# A nanobody against a PadR-domain protein from Steroidobacteraceae

The surface covered by this nanobody comprised a pair of strands, nearby loops and parts of the flanking helices, mixing charged side chains with exposed backbone and hydrophobic patches. It belonged to a transcription regulator PadR N-terminal domain-containing protein from Steroidobacteraceae, of which the sequence may represent one domain.

Target sequence: MKRQHLSQTELMVMLAILRLGREAYGVPIADEIDKRTGRELAIGVVYSTLGRLEEDALVRSETGEATAARGGRAKTYFELTAKGLKQVRETQRSLQSLWNGIPQLRSDSA

Starting nanobody: QVQLVESGGGPVEAGGSLRLSCAASGRTADQYSLAWFRQAPGKEREFLSVLFRRSGRASIADSVKGRFTMSRDPAKITVYLQMNGLKPEDTAVYYCAALPIEIYDDTGEESLYSDWGQGTQVTVSS

This is the structural model for those sequences.
């Protein structure tokens, strides 16, 4: 059975999770995407994307420990599963294969 | 990266108990969840448990559920594996492994674990 490809939004959310580590929950995920790409995703889009990713077993949520610094409420963090990481790598590989050898896209750095 | 040192292994009689420790060190030691694996002679490495850093929740493999439990000292980067009701088939080298905090695993996919300890030998005699 052929694996469904990640949408651009799904890929961006998953990459943001990998970049953020400790702070991978809704608002920081949206902020990281905006910071890195200039794309402002509404927080509802981020959470709906996370829900679909979790339904497909590409990410998992974990509730962290409550702390006094956060008013006693635990945050829900998101982590990539093995399936999710594999899908990101496959998407990266496919895109790199397509990018390779396009003179109009060549960078001037070694 | 994170350095992991296991301790607490040794000989034990069947039915006995041991508590293994894994001490994590390094500048980024707090960026990892910690897991236990074991490898018996002539067998593939087997996942036993993981303790998730942010939640403190442990996931224990079915093969040892009820006999093994995992815990930690939140003030230190140390996790423990409490092994009760030990059997000769528990004889193995026990390894601590580090799972980056952004990655979820409860099945023991070894490629996800970035750092491994040297192992500590547990030998269960009848």
């Amino acid at each position: 059975m052929k694996r469904q490809h990640l949408s651009q939004t799904e890929l961006m959310v998953m990459l943001a999770i990998l970049r953020l580590g400790r702070e991978a929950y809704g608002v920081p995920i949206a902020d990281e995407i905006d910071k890195r790409t200039g794309r402002e995703l509404a927080i509802g889009v981020v959470y709906s994307t996370l829900g679909r990713l979790e339904e497909d077993a590409l990410v998992r949520s974990e509730t962290g420990e409550a702390t006094a610094a956060r008013g006693g409420r635990a945050k829900t963090y998101f982590e990539l599963t093995a399936k999710g990481l594999k899908q990101v790598r496959e998407t990266q590989r496919s895109l790199q294969s397509l990018w390779n050898g396009i003179p109009q896209l060549r960078s001037d750095s070694a | 990266q994170v350095q992991l040192v296991e301790s607490g292994g040794g000989p034990v009689e069947a039915g006995g108990s041991l508590r293994l420790s894994c001490a994590a060190s390094g500048r980024t030691a707090d960026q990892y969840s910690l897991a236990w694996f074991r490898q018996a002679p002539g067998k593939e490495r087997e996942f036993l448990s993981v303790l998730f850093r942010r939640s403190g929740r442990a996931s224990i493999a079915d093969s040892v559920k009820g006999r093994f439990t995992m815990s930690r000292d939140p003030a230190k980067i140390t996790v423990y594996l409490q092994m009760n009701g030990l059997k000769p088939e528990d004889t193995a080298v026990y390894y601590c492994a580090a799972l980056p905090i952004e990655i979820y695993d409860d099945t023991g996919e070894e490629s996800l674990y970035s750092d491994w300890g040297q192992g500590t030998q547990v030998t269960v005699s009848s």

All structures and outcomes here came from computation, and no affinity was measured. Residues were numbered sequentially along each chain, without an antibody numbering scheme. Every substitution was made in the nanobody, and each trial was built on and compared with the parent sequence, the best design up to that point.

## Trial 1: p.Tyr104Trp

Tyr104, in CDR3, lay against target Arg60, Glu62 and Glu79 and shared a backbone hydrogen bond with target Leu80. Relative to the parent sequence, p.Tyr104Trp was predicted to bind about the same and was not kept. Tryptophan traded target Glu62 for Thr81 while retaining the other contacts, suggesting room for a larger ring. Elsewhere, binder Arg57 lost its salt bridge to target Glu62.

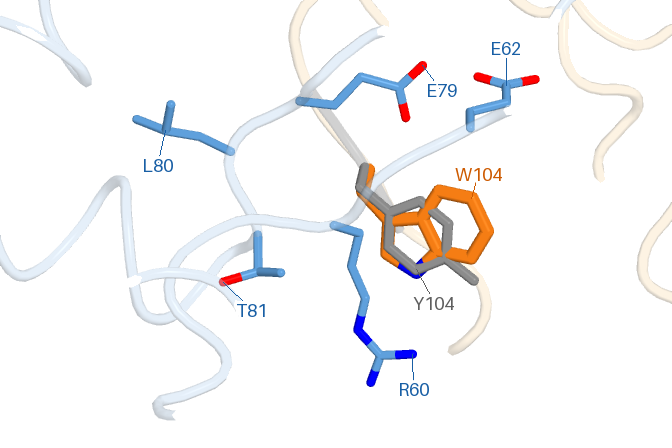
p.Tyr104Trp is shown with the old side chain in gray, the new one in orange, and target Arg60, Glu62, Glu79, Leu80 and Thr81 in blue. Only one of the repeated predictions is pictured each time, with dashes for its possible hydrogen bonds; the discussion ignores those that don't recur across predictions.

## Trial 2: p.Glu102Gly

Glu102, also in CDR3, rested on target helix residue Leu18 and made a backbone hydrogen bond with target Leu80. In the model, p.Glu102Gly seemed to hurt binding and was dropped. The backbone bond survived, but the Leu18 contact vanished, so the side chain probably contributed in its own right.

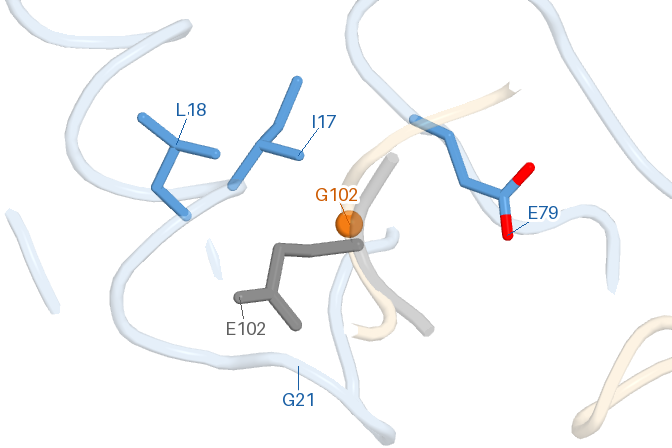
p.Glu102Gly is shown with target Ile17, Leu18, Gly21 and Glu79.

## Trial 3: p.Ile103Asn

Ile103, in CDR3, only grazed target Leu18, Glu79, Leu80 and Leu85. Against the target, the p.Ile103Asn variant was predicted to perform far worse than the parent sequence and was discarded. It could not be placed reliably. A polar amide may have suited this leucine-rich patch poorly, however light the original contact.

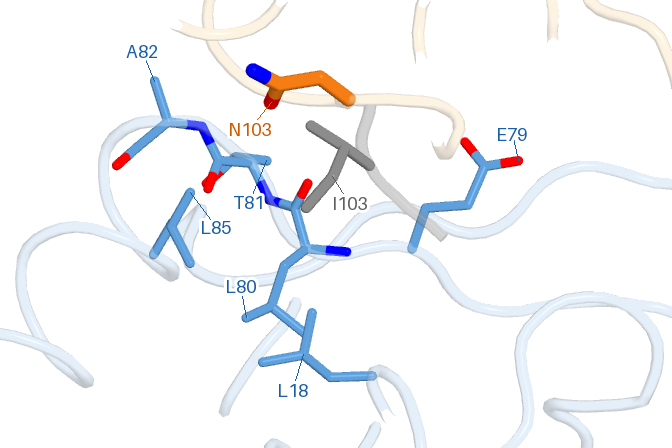
p.Ile103Asn is laid onto the parent's pose, near target Leu18, Glu79, Leu80 and Leu85.

## Trial 4: p.Phe52Trp and p.Glu102Gly

Phe52, in CDR2, leaned on target Glu62, while Glu102 met target Leu18 and Leu80. Where p.Phe52Trp and p.Glu102Gly were made together, predicted affinity fell steeply, and neither was kept. No dependable complex emerged. Glycine alone had cost less, so the bulkier tryptophan probably added to the damage, although it was never tried alone.

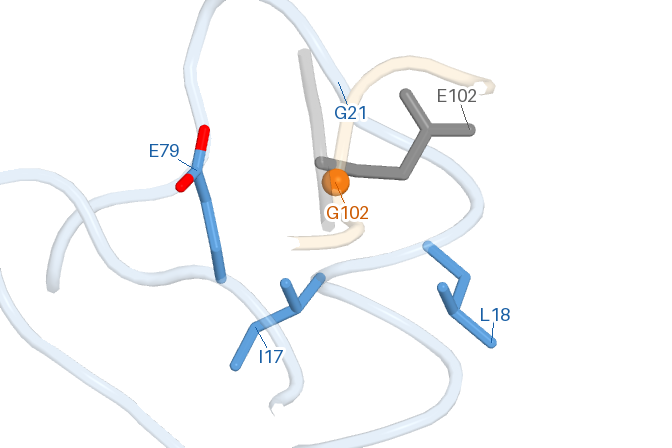
p.Glu102Gly, from this pair, is shown with target Ile17, Leu18, Gly21 and Glu79.

## Trial 5: p.Glu102Leu

Glu102 offered target Leu18 a flexible chain with a charged tip. Under p.Glu102Leu, expected affinity went down sharply, and glutamate stayed. The binding mode became uncertain, leaving no contacts to explain the result. A branched, nonpolar side chain may have fitted badly beside the target's exposed backbone, despite the neighboring leucine.

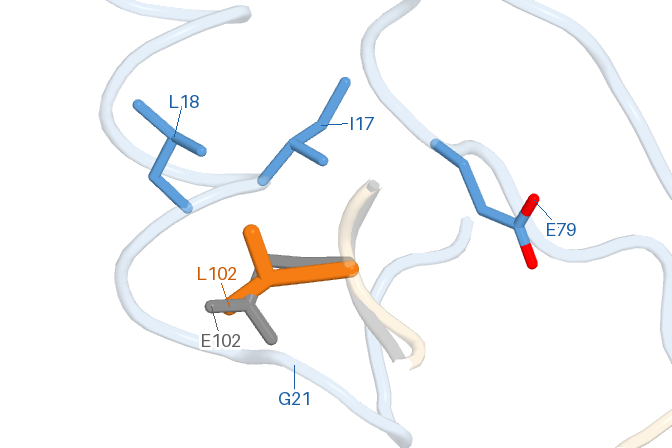
p.Glu102Leu is shown with target Ile17, Leu18, Gly21 and Glu79.

## Trial 6: p.Tyr104Thr

The ring of Tyr104 spanned target strand residues Arg60, Glu62 and Glu79. Relative to the parent sequence, p.Tyr104Thr was predicted to bind far worse and was rejected. The model found no convincing arrangement. Threonine retained a hydroxyl but probably lacked the reach and flat face to cover these side chains.

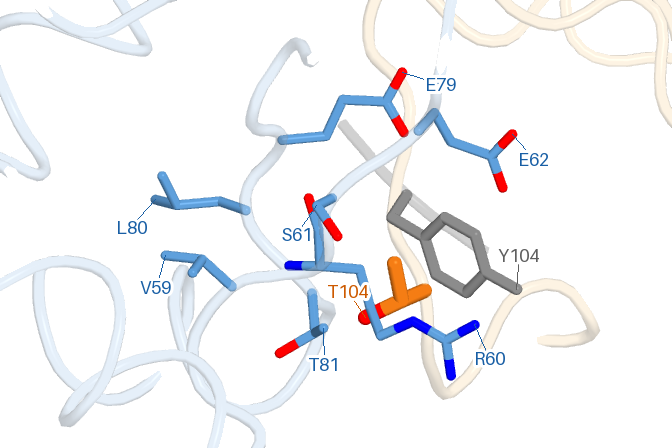
p.Tyr104Thr is laid onto the parent's pose, near target Arg60, Glu62, Glu79 and Leu80.

## Trial 7: p.Gly56Pro

Gly56, in CDR2, just brushed target loop residue Glu65. Computationally, p.Gly56Pro seemed to hurt binding and was left behind. Proline brushed the same residue, but binder framework residue Arg72 lost its salt bridge to it, and binder Tyr104 left target Glu79. Proline's restricted backbone may have shifted CDR2 and its surroundings.

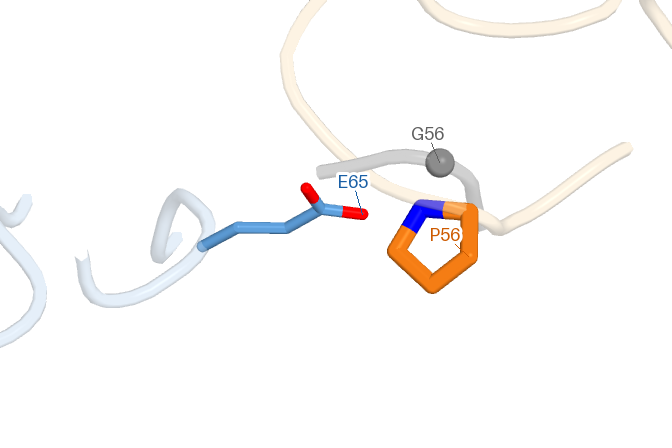
p.Gly56Pro is shown with target Glu65.

## Trial 8: p.Arg54Ile and p.Ile101Trp

Arg54, in CDR2, hydrogen-bonded to the backbone of target Gly21, Arg22 and Glu65, lay on target Tyr77 and formed a salt bridge with target Glu79. Ile101, in CDR3, also touched target Gly21 and Arg22. The variant with p.Arg54Ile and p.Ile101Trp was predicted to perform far worse than the parent sequence and was discarded. Its placement was unreliable, and this trial could not apportion the loss between the substitutions.

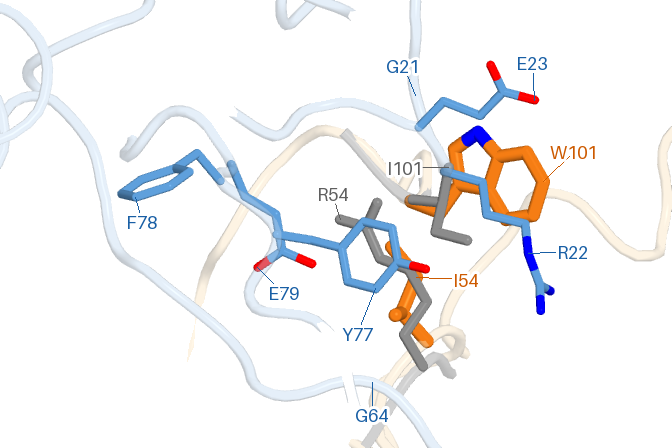
p.Arg54Ile and p.Ile101Trp are shown with target Gly21, Arg22, Tyr77 and Glu79.

## Trial 9: p.Arg54Ala

The long side chain of Arg54 reached target Gly21, Arg22, Tyr77 and Glu79. Where p.Arg54Ala was made, modelled affinity dropped heavily, so arginine stayed. Alanine retained the Tyr77 contact and the backbone bond to target Glu65, but lost the salt bridge and the bonds to Gly21 and Arg22. It was probably too small to fill the space beside that target loop.

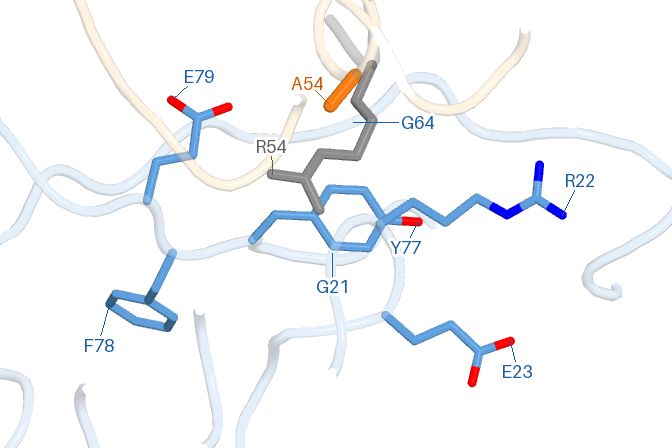
p.Arg54Ala is shown with target Gly21, Arg22, Tyr77 and Glu79.

## Trial 10: p.Glu102Gln

Glu102 touched target Leu18 without hydrogen-bonding to it, and paired with the backbone of target Leu80. Under p.Glu102Gln, predicted affinity went up, and the variant became the parent sequence. Glutamine preserved those contacts, reached target Gly21 and gained a hydrogen bond to the Leu18 backbone. The likely reason was that an amide can donate to a backbone carbonyl, which a charged carboxylate cannot.

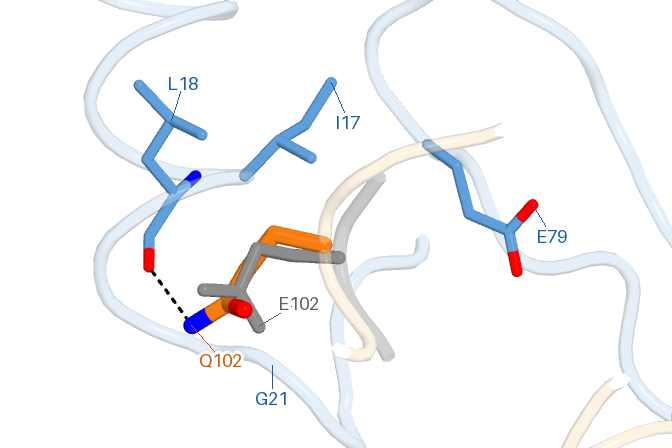
p.Glu102Gln is shown with target Ile17, Leu18, Gly21 and Glu79.

## Trial 11: p.Ser55Thr and p.Leu112Gln

Ser55, in CDR2, hydrogen-bonded to target Glu62, and Leu112, in CDR3, rested on target helix residue Ala82. Relative to the parent sequence, p.Ser55Thr with p.Leu112Gln was predicted to bind far worse, and both were dropped. No trustworthy structure resulted. Crowding by threonine's methyl group or loss of hydrophobic contact with Ala82 could have been responsible, but neither was isolated.

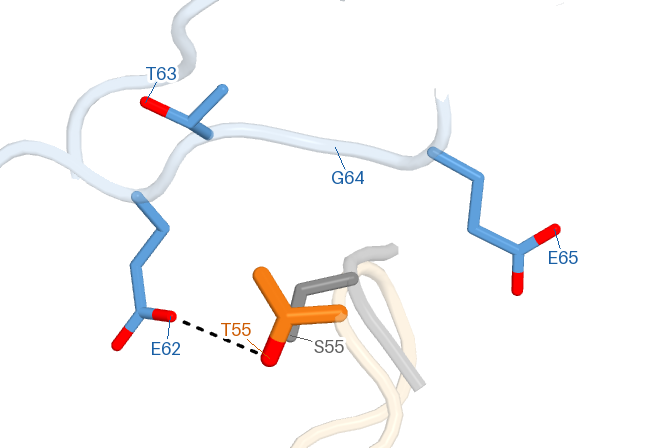
p.Ser55Thr is shown with target Glu62, Thr63, Gly64 and Glu65.

## Trial 12: p.Arg53Trp

Arg53, in CDR2, had no lasting contact with the target. In the prediction, p.Arg53Trp seemed not to matter for binding and was not adopted. Tryptophan only skimmed target Arg22, while binder Tyr104 picked up target Thr81. The position apparently lay too near the rim for extra bulk to count.

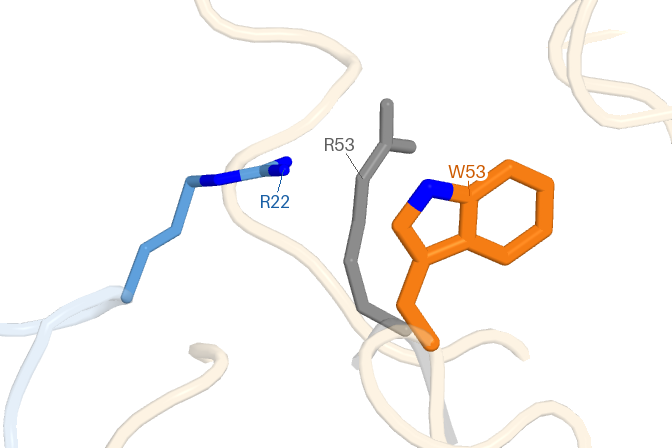
p.Arg53Trp is shown with target Arg22.

## Trial 13: p.Arg54Ile

In this parent, Arg54 lay against target Arg22 and Tyr77, bonded to the backbone of target Gly21 and Glu65, and formed a salt bridge with target Glu79. The p.Arg54Ile variant was predicted to perform on par with the parent sequence, which stayed unchanged. Isoleucine lost the polar interactions but still covered Arg22 and Tyr77. Set beside alanine, this suggested that bulk mattered more than charge. It also cast suspicion on p.Ile101Trp in trial 8, although the parents differed.

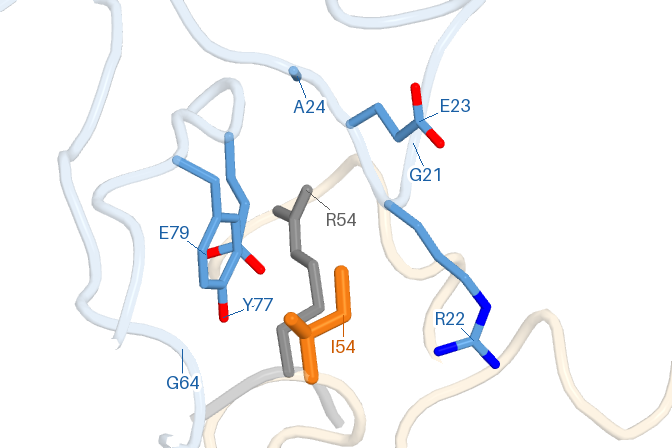
p.Arg54Ile is shown with target Gly21, Arg22, Tyr77 and Glu79.

## Trial 14: p.Ile103Leu and p.Thr107Ser

Ile103 now sat against target Leu85, while Thr107, also in CDR3, made no consistent target contact. Where p.Ile103Leu and p.Thr107Ser were made, computed affinity climbed, and both entered the parent sequence. Leucine still met Leu85, and serine remained clear of the target. Binder Glu109 reached target Ala82, and binder Arg57 no longer sat close to the like-charged target Arg60. A small adjustment of the loops may have helped, but neither substitution could be credited alone.

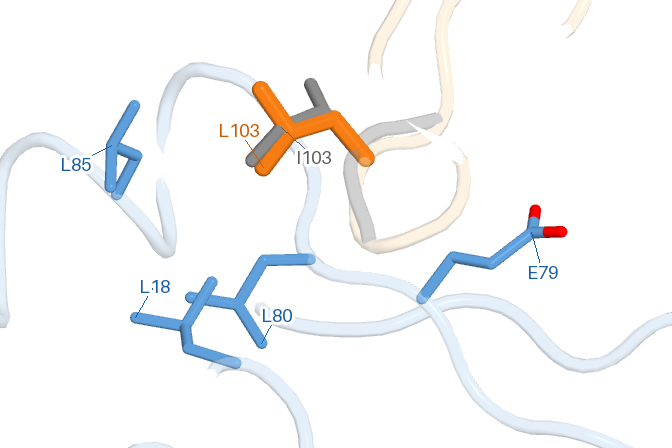
p.Ile103Leu is shown with target Leu18, Glu79, Leu80 and Leu85.

## Trial 15: p.Tyr104Leu

Tyr104 still covered target Arg60, Glu62 and Glu79. Under p.Tyr104Leu, expected affinity went down steeply, and the substitution was rejected. Leucine retained only Arg60 and the backbone bond to target Leu80. Binder Phe52 also parted from target Glu62, and binder Arg54 from target Arg22. Hydrophobicity without a flat ring appeared insufficient.

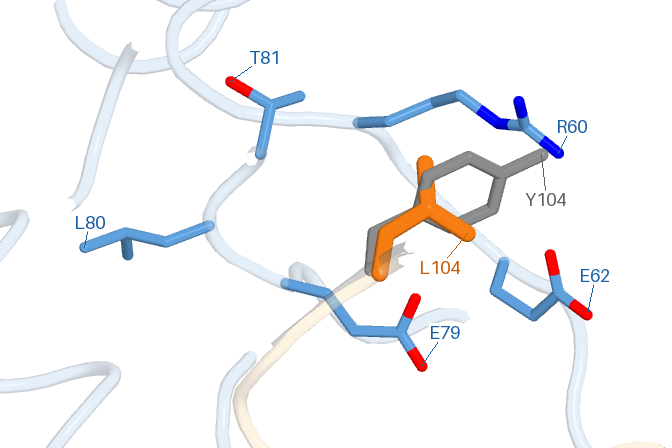
p.Tyr104Leu is shown with target Arg60, Glu62, Glu79, Leu80 and Thr81.

## Trial 16: p.Tyr104Lys

Tyr104 faced both acidic and basic target residues in Glu62, Glu79 and Arg60. Relative to the parent sequence, p.Tyr104Lys was predicted to bind far worse and was discarded. The complex could not be modelled with confidence. Lysine might have paired with the glutamates, but it lacked a ring and may have been repelled by Arg60.

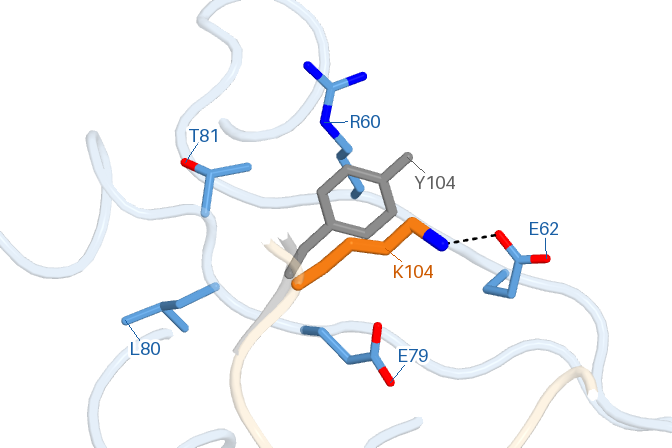
p.Tyr104Lys is shown with target Arg60, Glu62, Glu79, Leu80 and Thr81.

## Trial 17: p.Tyr104His

Tyr104 touched target Arg60, Glu62 and Glu79, but hydrogen-bonded only through its backbone, to target Leu80. In the model, p.Tyr104His seemed to help binding and joined the parent sequence. Histidine kept all these contacts and added a hydrogen bond to Glu79, although binder Arg54 lost its backbone bond to target Glu65. The imidazole probably supplied both a flat face and a well-placed donor.

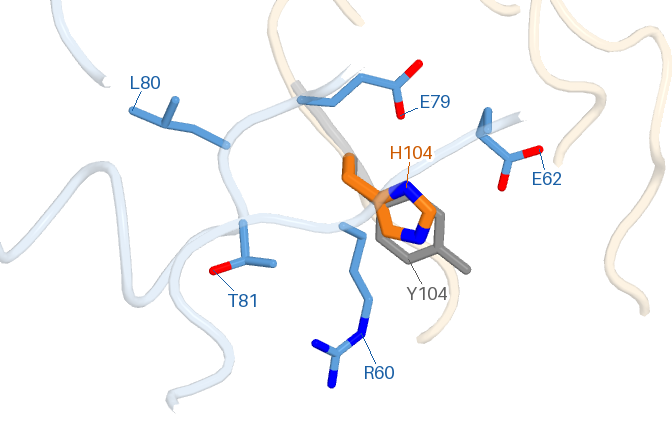
p.Tyr104His is shown with target Arg60, Glu62, Glu79, Leu80 and Thr81.

## Trial 18: p.Gln102Trp

Gln102 touched target Leu18 and Gly21 and bonded to the backbone of target Leu18 and Leu80. The p.Gln102Trp variant was predicted to perform worse than the parent sequence and was dropped. Tryptophan kept everything except the hydrogen bond to Leu18, while binder Arg54 slipped off target Arg22. Added bulk apparently could not replace the amide's bond.

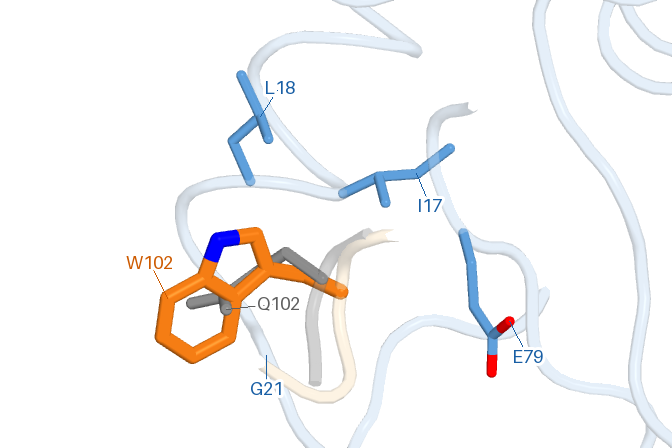
p.Gln102Trp is shown with target Ile17, Leu18, Gly21 and Glu79.

## Trial 19: p.Gln102Gly and p.His104Tyr

Gln102 engaged target Leu18 and Gly21, while His104 covered target Arg60, Glu62 and Glu79. Where p.Gln102Gly and p.His104Tyr were made, predicted affinity fell sharply, and neither was kept. Both backbone bonds to target Leu80 persisted, but glycine made no other contact. Tyrosine bonded to Arg60 and touched target Thr81, leaving both glutamates. Despite some gains elsewhere, losing the hydrogen bonds to Leu18 and Glu79 probably dominated, consistent with earlier single substitutions.

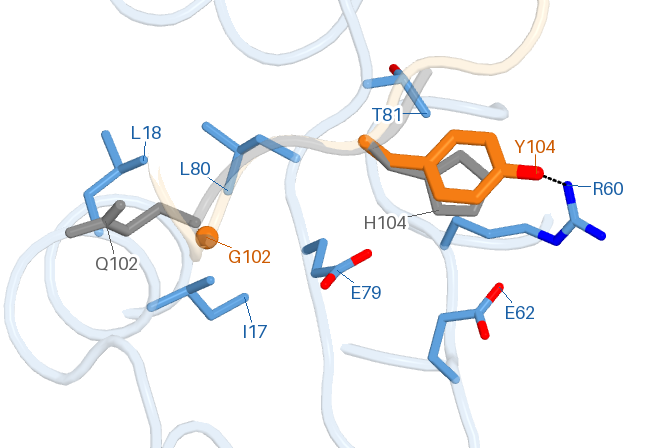
p.Gln102Gly and p.His104Tyr are shown with target Leu18, Arg60, Glu62, Glu79 and Leu80.

## The resulting design

The best design came from trial 17 and carried p.Glu102Gln, p.Ile103Leu, p.Tyr104His and p.Thr107Ser. It was predicted to bind far better than the starting nanobody, with a confidently modelled interface.

Final nanobody: QVQLVESGGGPVEAGGSLRLSCAASGRTADQYSLAWFRQAPGKEREFLSVLFRRSGRASIADSVKGRFTMSRDPAKITVYLQMNGLKPEDTAVYYCAALPIQLHDDSGEESLYSDWGQGTQVTVSS

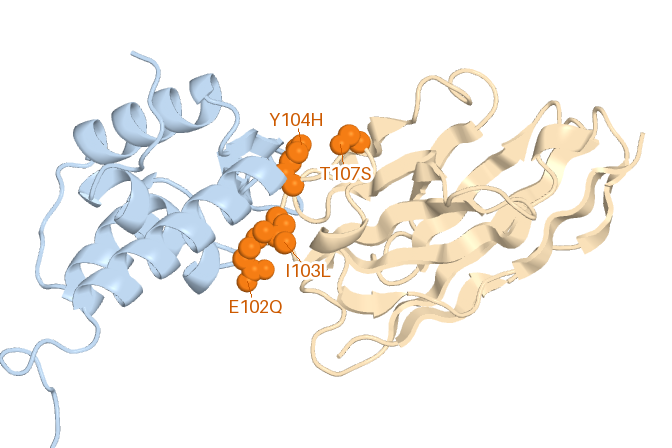
The whole final complex is shown with the target in pale blue, the binder in pale orange, and side chains that differ from the start as orange spheres.

## What the predictions favored

CDR3 carried the core of the interface, with binder positions 102 and 104 bonded to the backbone of target Leu80. At 102, the predictions favored glutamine, whose amide could reach the backbone of target Leu18. At 103, they favored an aliphatic side chain against target Leu85. At 104, they favored an aromatic ring across target Arg60, Glu62 and Glu79, preferably histidine.

In CDR2, position 54 needed enough bulk to cover target Arg22 and Tyr77, and either arginine or isoleucine served. Binder Phe52, Ser55 and Arg57 surrounded target Glu62. At the edges, binder Asp30 and Ile101 met the target loop around Arg22, and binder Glu109 and Leu112 met target Ala82, though none was tested alone.

The predictions argued against glycine, leucine or tryptophan at 102, asparagine at 103, nonaromatic residues at 104, alanine at 54 and proline at 56. Tryptophan at 52 or 101, threonine at 55 and glutamine at 112 also warranted caution, but only on the evidence of paired substitutions.